Q: What are the two sequences?

A: The target is a SPOR domain-containing protein from Wielerella bovis: MMKKYLFAWILGMGFSIANAQDVVIQVGAFADLSLAKQQAEKVRAMNVPVRIYALRMKNDTRLYRVRTAPIMREKAIPIANRLRQNKVEVILVPR

The starting design is a 90-residue minibinder: MIEIIDPKIEVDENDELIATAKYKEDEDGEPSSVIVEPSEKATKKVEKILKKQVILVEPNENSNIAMYVKLKDGKIIFHAAKFEEEEIKE

The predicted pose of the binder on its target:
Amino acid sequence: MMKKYLFAWILGMGFSIANAQDVVIQVGAFADLSLAKQQAEKVRAMNVPVRIYALRMKNDTRLYRVRTAPIMREKAIPIANRLRQNKVEVILVPR
Amino acid sequence: MIEIIDPKIEVDENDELIATAKYKEDEDGEPSSVIVEPSEKATKKVEKILKKQVILVEPNENSNIAMYVKLKDGKIIFHAAKFEEEEIKE
């Protein structure tokens, strides 16, 4: 085996480890905008700022995701846990 | 057409719903859909969630194809389509 690929592999991992990871907390996805707004209001009442982001599909369907801004993973984890304790299903999306 | 390959809706070891599929895009990239039978464990949970929500398979950073699951007329339908993102002004 060539020794050169081992050095490149180690350096690549070093770069990934050195970068801080921001995440987005997604608190729901809906086909109905009124349900997305309802979920956003619920989560905002828990002092978690969120916005609604639409996906517009080629077939003219819209999906509405309710998400935080990017935040540090370390800060997102306790927020996500608090939301889950209050029966809000959440997904952490890497950015 | 965006062909949906091996669509599955299952429950993982943490009792969380997992929707997975592969896709193959031809030159046209037209949207497609397929009816999916969830696993036995997943059926009631998926139907409950899909009454109000969709299940989105998060597209990776280099893809403009979204895959998502909706309930329509009592049927659980897996979709694939090209998408654009936009923010809803509030």

Q: Where do they meet?

A: Binder residues 82 to 88 run along target residues 52 to 58, pairing backbones. Binder V54 rests against target A29, F30, A31 and L63, while binder glutamates meet target R44, R51, R65 and R67. All structures and binding effects here are computed, not measured.

Q: Would E16R, E84T and I88V disrupt binding?

A: No, they are predicted to enhance it, and this mutant becomes the running best. Loop V88 keeps isoleucine's hold on target I52, A54 and Y64 and adds L33, so the smaller side chain may fit well. Strand T84 gives up a salt bridge to target R56 but keeps the backbone bond. Strand position 16 has no steady contact either way. No change can be credited alone.

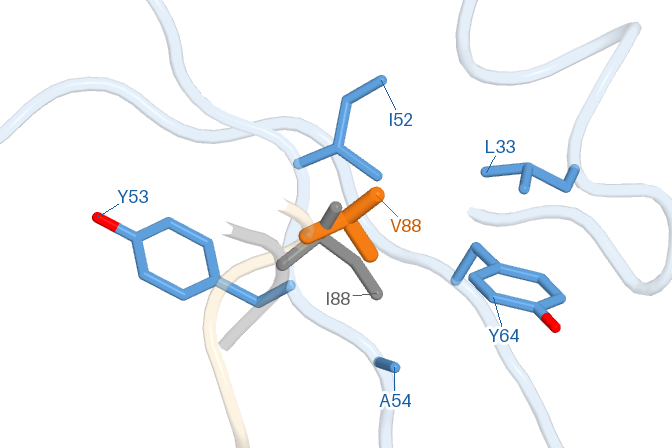
I88V beside target L33, I52, A54 and Y64, with the old side chain gray, the new orange and the target blue. In every panel, a dashed line is a polar contact in that particular model; the text follows the consensus of the predictions, so the two can differ.

Q: Would the L17W, Q53W mutant be preferred over the running best?

A: No, the running best is predicted to bind better. Strand W17 only grazes the target. Loop W53 lies on target F30 as glutamine did, but binder V54 loses F30, perhaps crowded by the bulky ring.

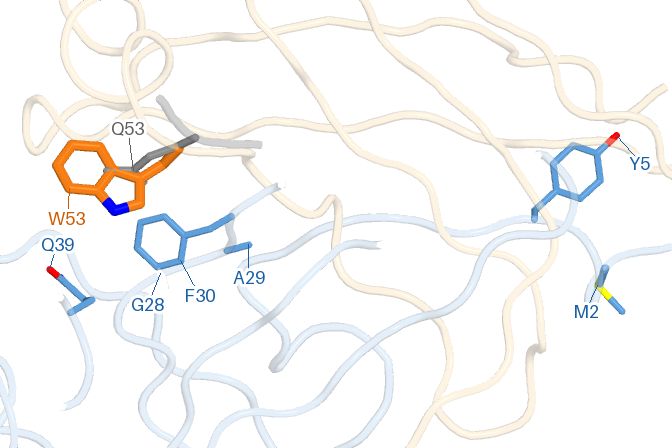
Q53W near target G28, A29 and F30.

Q: True or false: K48W, Q53G and E61I leave binding about the same?

A: True, as predicted, so they are not kept. Loop I61 expands from target R95 onto V23, V24, V93 and P94, while G53 nearly lets go of target F30. Gain and loss may cancel. Helix position 48 stays out of contact.

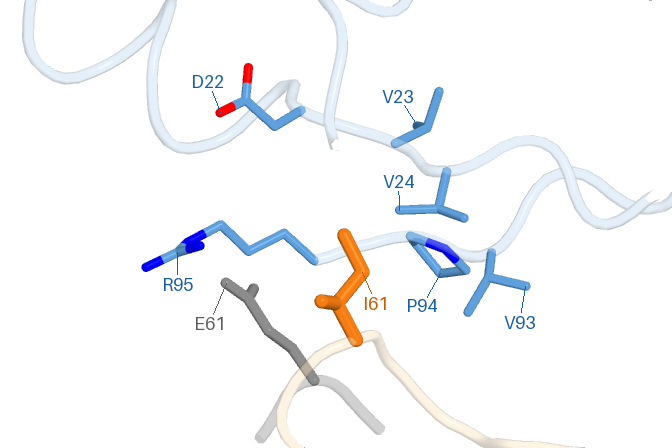
E61I near target V23, V24, V93, P94 and R95, with the old binder overlaid on the new pose.

Q: Do E30K and L56M weaken or strengthen the association?

A: Neither, in the prediction, though the pose shifts. Loop K30 forfeits the salt bridge to target K58, suggesting it is dispensable. Strand M56 stays on target A29 and trades L63 for R65.

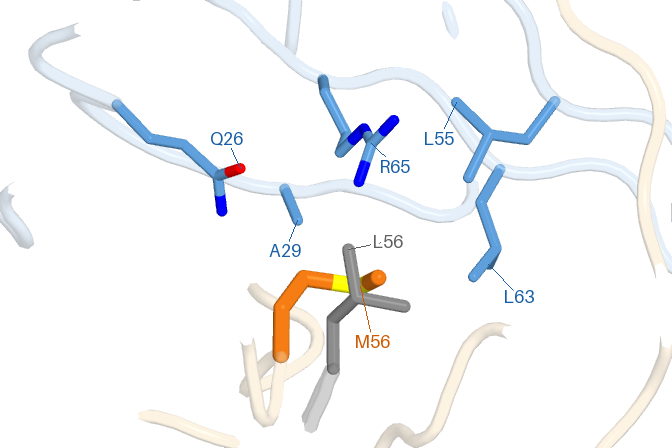
L56M among target A29, L63 and R65.

Q: Would P31L, L56I and E87M disrupt binding?

A: No, predicted binding looks undisturbed. Loop L31 reaches target N59, and I56 adds target L55 and R65. Strand M87 still rests on target R51 and Y53 but cannot form the salt bridge to R51. The extra packing brings no net gain.

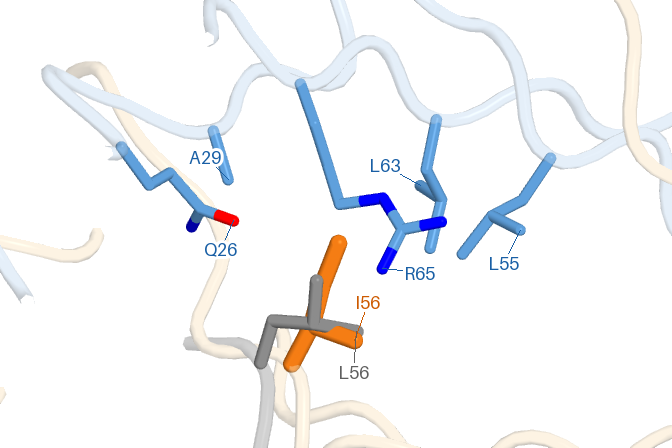
L56I among target A29, L55, L63 and R65.

Q: Would R16K, K48E and T84E be preferred?

A: No; neither design is predicted to bind better. K16 sits near the like charge of target R84, and E48 touches nothing steadily. E84 keeps the backbone bond to target R56, so threonine does not seem essential there.

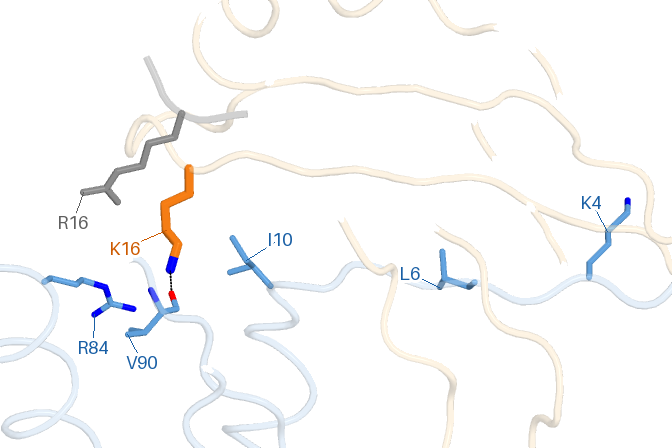
R16K near target R84 and V90.

Q: True or false: the R16Y, A19L, Y23E mutant binds about as well as the running best?

A: False; it is predicted to bind worse. Y16 gains packing and hydrogen bonds around target A80, N81 and R84, while strand residues L19 and E23 contribute little contact. However, the pose shifts and binder V54 loses target F30, so the new patch may compromise the existing fit.

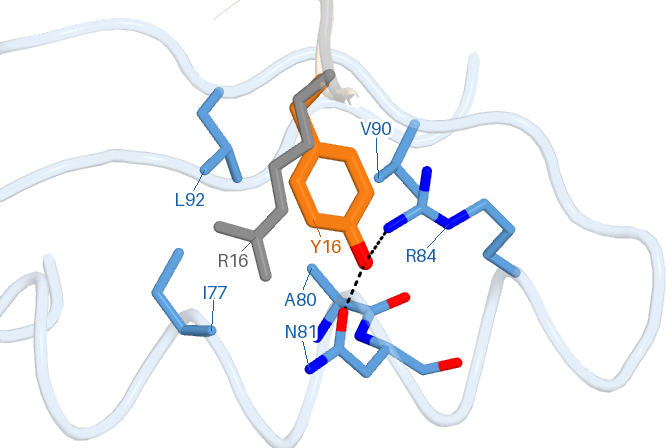
R16Y near target A80, N81, R84 and L92, with the old binder overlaid on the new pose.

Q: Do A19F, V57L and E90R weaken or strengthen the association?

A: They weaken it greatly in the prediction. Terminal E90 pairs with target R44 and rests on I52; arginine loses both and faces target K37, a plausible repulsion. Strand L57 loses valine's contact with target I10, and F19 merely brushes the target. Binder V54 also slips off target A29 and F30, so the blame may be shared.

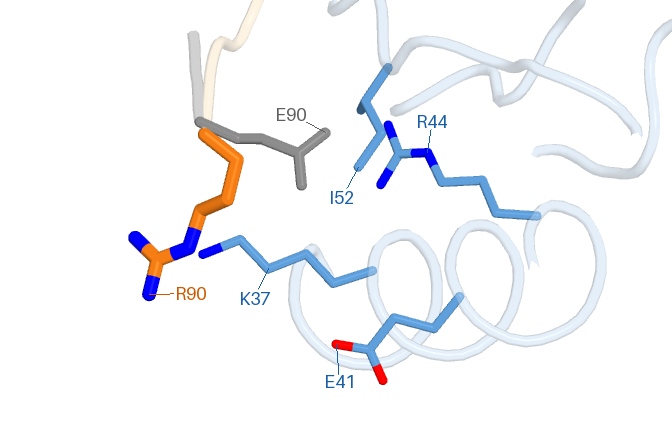
E90R near target K37, E41, R44 and I52.

Q: Would I49M, M67Y and F83Q disrupt binding?

A: Yes, predicted binding suffers. Helix position 49 and strand position 67 make no steady contact. Strand F83 covers target L55 and M57, but polar glutamine keeps only L55, and binder A66 also leaves M57. This hydrophobic patch probably suits a ring.

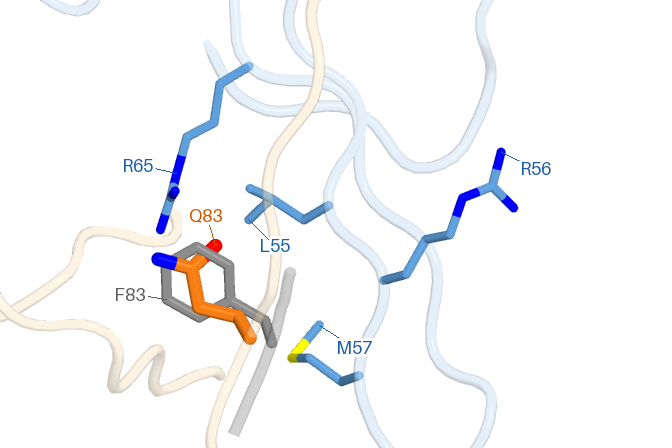
F83Q beside target L55 and M57.

Q: Would R16E, A66G and T84D be preferred?

A: No, the running best is expected to bind better. Without its methyl group, strand position 66 scarcely reaches target M57, and glycine may loosen the strand. E16 touches target M13 but nears the like charge of target E89. D84's salt bridge to target R56 apparently cannot compensate.

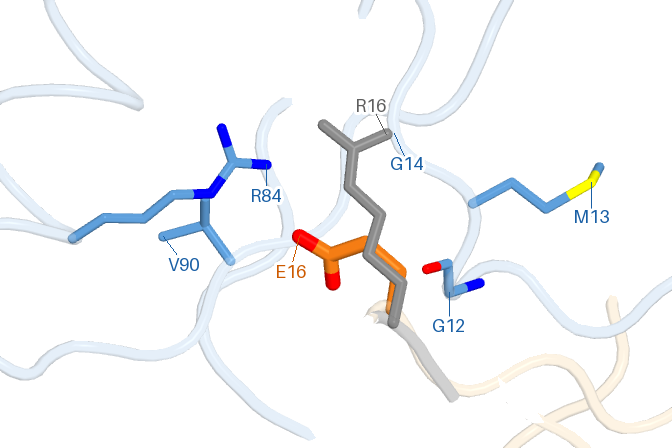
R16E near target M13 and R84, with the old binder overlaid on the new pose.

Q: True or false: Y23F and K82P leave binding about the same?

A: False; this mutant is predicted to bind better and becomes the running best. Strand P82 keeps the backbone bond to target K58 and now nestles against it, as does binder P31. Removing a positive charge beside that lysine may help. F23 only skims target Y5, though its share is not isolated.

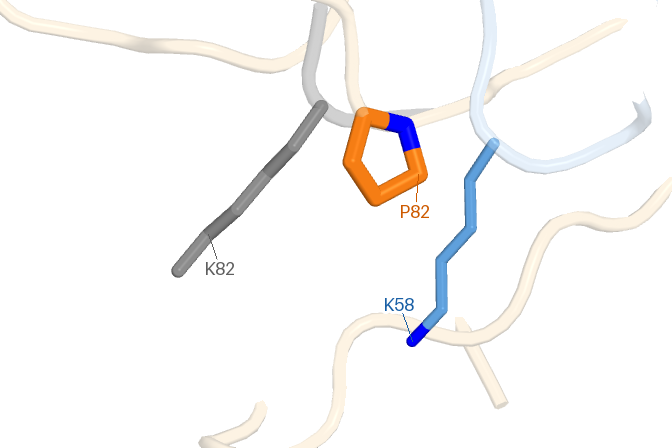
K82P beside target K58.

Q: Do E30Y, I49D and Y68I weaken or strengthen the association?

A: They weaken it sharply in the prediction, and the pose shifts. Strand I68 keeps target M57 and T61 but loses tyrosine's contact with L63 and hydrogen bond to N59. Y30 drops the salt bridge to target K58, a loss tolerated earlier. D49 makes no contact, though aspartate could unsettle its helix.

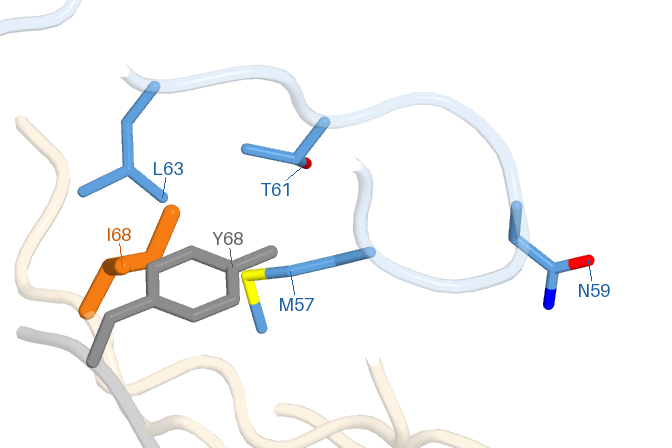
Y68I near target M57, N59, T61 and L63.

Q: Would L56E, F83Y and E85Q disrupt binding?

A: No, predicted binding improves, making this the running best. All three strand residues engage target R65. E56 replaces leucine's packing there with a salt bridge and hydrogen-bonds to target Q26. Y83 adds a hydrogen bond to R65 while still covering target L55 and M57, and Q85 swaps its salt bridge for a hydrogen bond. The pose shifts, and binder E58 releases target R65 and R67 as binder E61 takes up R67. The polar network plausibly explains the gain.

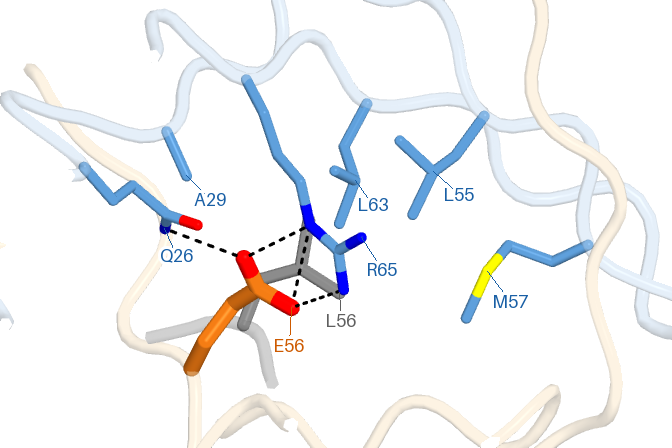
L56E among target Q26, A29, L55 and R65.

Q: Would L50Q, Q53Y and V57I be preferred?

A: No; neither design has a predicted edge. Y53 leans on target F30 just as glutamine does, so the ring seems to add little. Helix position 50 and strand position 57 have no steady contact before or after.

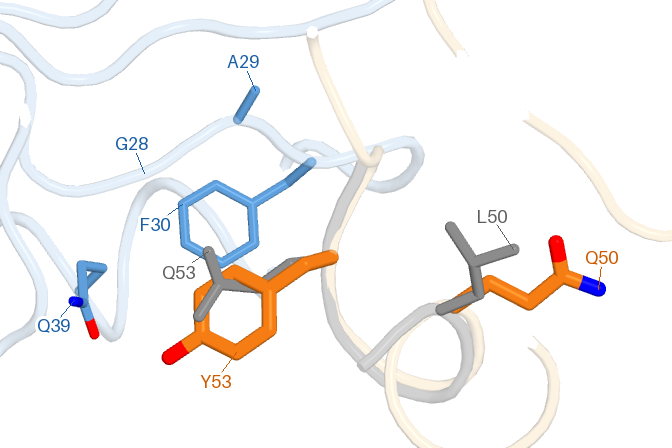
Q53Y and L50Q, with target A29, F30 and Q39.

Q: True or false: the E25V, Q53Y, P59Q mutant binds about as well as the running best?

A: False; it is predicted to bind worse. Y53 was just tolerated and loop position 25 makes no contact, so suspicion falls on P59Q. Proline sits on target I91 and V93 and may stiffen its loop. Glutamine leaves both, the pose shifts, and binder E61 loses target R67, P94 and R95.

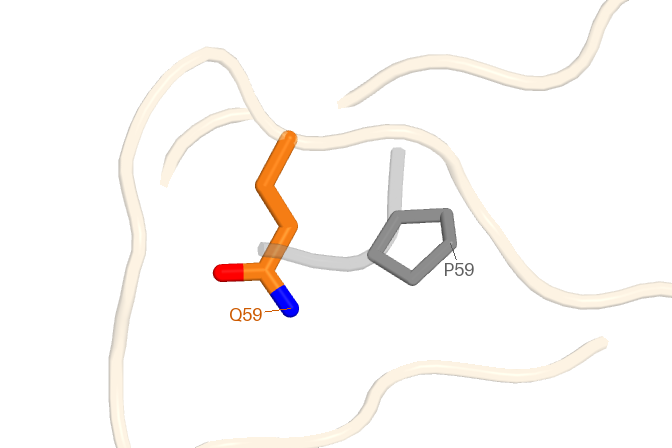
P59Q, with the old binder overlaid on the new pose and no target residue close enough to draw.

Q: Do Q53V, E56Q and Y83F weaken or strengthen the association?

A: They weaken it greatly in the prediction. V53 still meets target F30. Q56 hydrogen-bonds to target R65 but lacks the charge for a salt bridge, and F83 lacks the hydroxyl that bonded to it. Binder E58 returns to R65, apparently a poor substitute for that network.

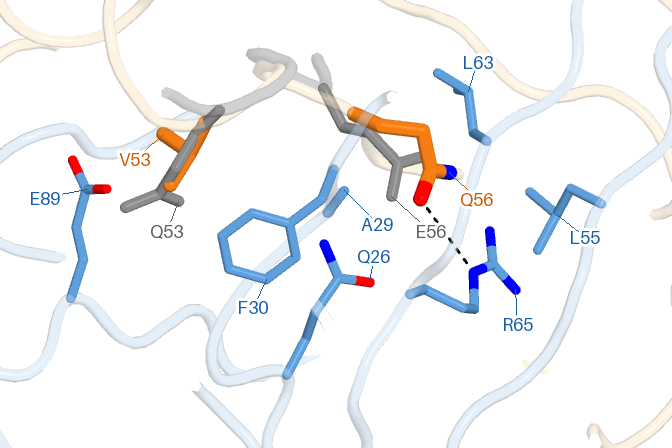
E56Q and Q53V near target Q26, A29, F30 and R65.

Q: Would V54I, E61D and P82E disrupt binding?

A: No, computed binding is about the same. Loop I54 keeps all of valine's contacts. D61 forms salt bridges to target R67 and R95 but loses the backbone bond to P94. E82 retains the backbone bond to target K58, suggesting proline is not essential. Binder Y68 loses its hydrogen bonds without a net cost.

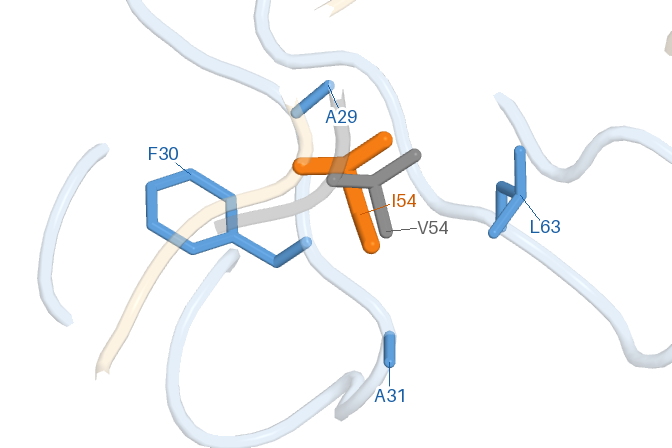
V54I against target A29, F30, A31 and L63.

Q: Would E56L, T84E and V88I be preferred?

A: No, the running best is predicted to bind better. E84 and I88 keep the contacts of the residues they replace. L56 touches target A29 and R65 but loses the salt bridge and the hydrogen bond to target Q26, and the pose shifts. That polar loss is the likeliest cause.

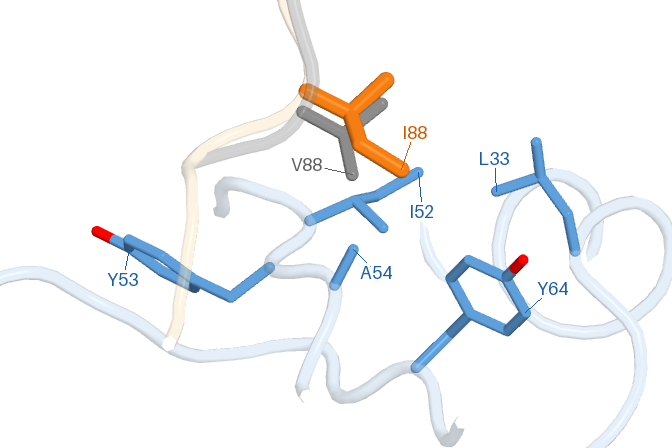
V88I among target L33, I52, A54 and Y64.

Q: Which design is best overall?

A: The one carrying E16R, Y23F, L56E, K82P, F83Y, E84T, E85Q and I88V, predicted to bind far better than the start, with a confidently modelled interface: MIEIIDPKIEVDENDRLIATAKFKEDEDGEPSSVIVEPSEKATKKVEKILKKQVIEVEPNENSNIAMYVKLKDGKIIFHAAPYTQEEVKE

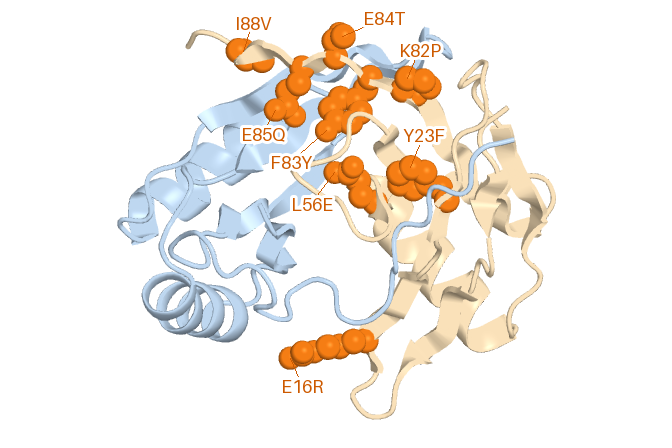
The final complex, with the target pale blue, the binder pale orange and side chains that differ from the start as orange spheres.

Q: What does this target want from a binder?

A: The predictions favor backbone pairing from binder positions 82, 84, 86 and 88 to target K58, R56, A54 and I52, with some freedom in side chains at 82 and 84. Around target R65, they favor glutamate at 56, tyrosine at 83 and glutamine at 85 together. Acidic residues at 61 and 90 suit target R67 and R44.

For packing, they favor valine or isoleucine at 54 against target A29 and F30, valine at 88 against I52 and Y64, proline at 59 on I91 and V93, and alanine at 66 with tyrosine at 68 around M57.

They disfavor mutants that remove the charge at 56 from the R65 network, reverse the charge at 90, strip the rings from 68 or 83, or pull V54 off target F30. Since the changes come in groups, each single-position preference remains an inference.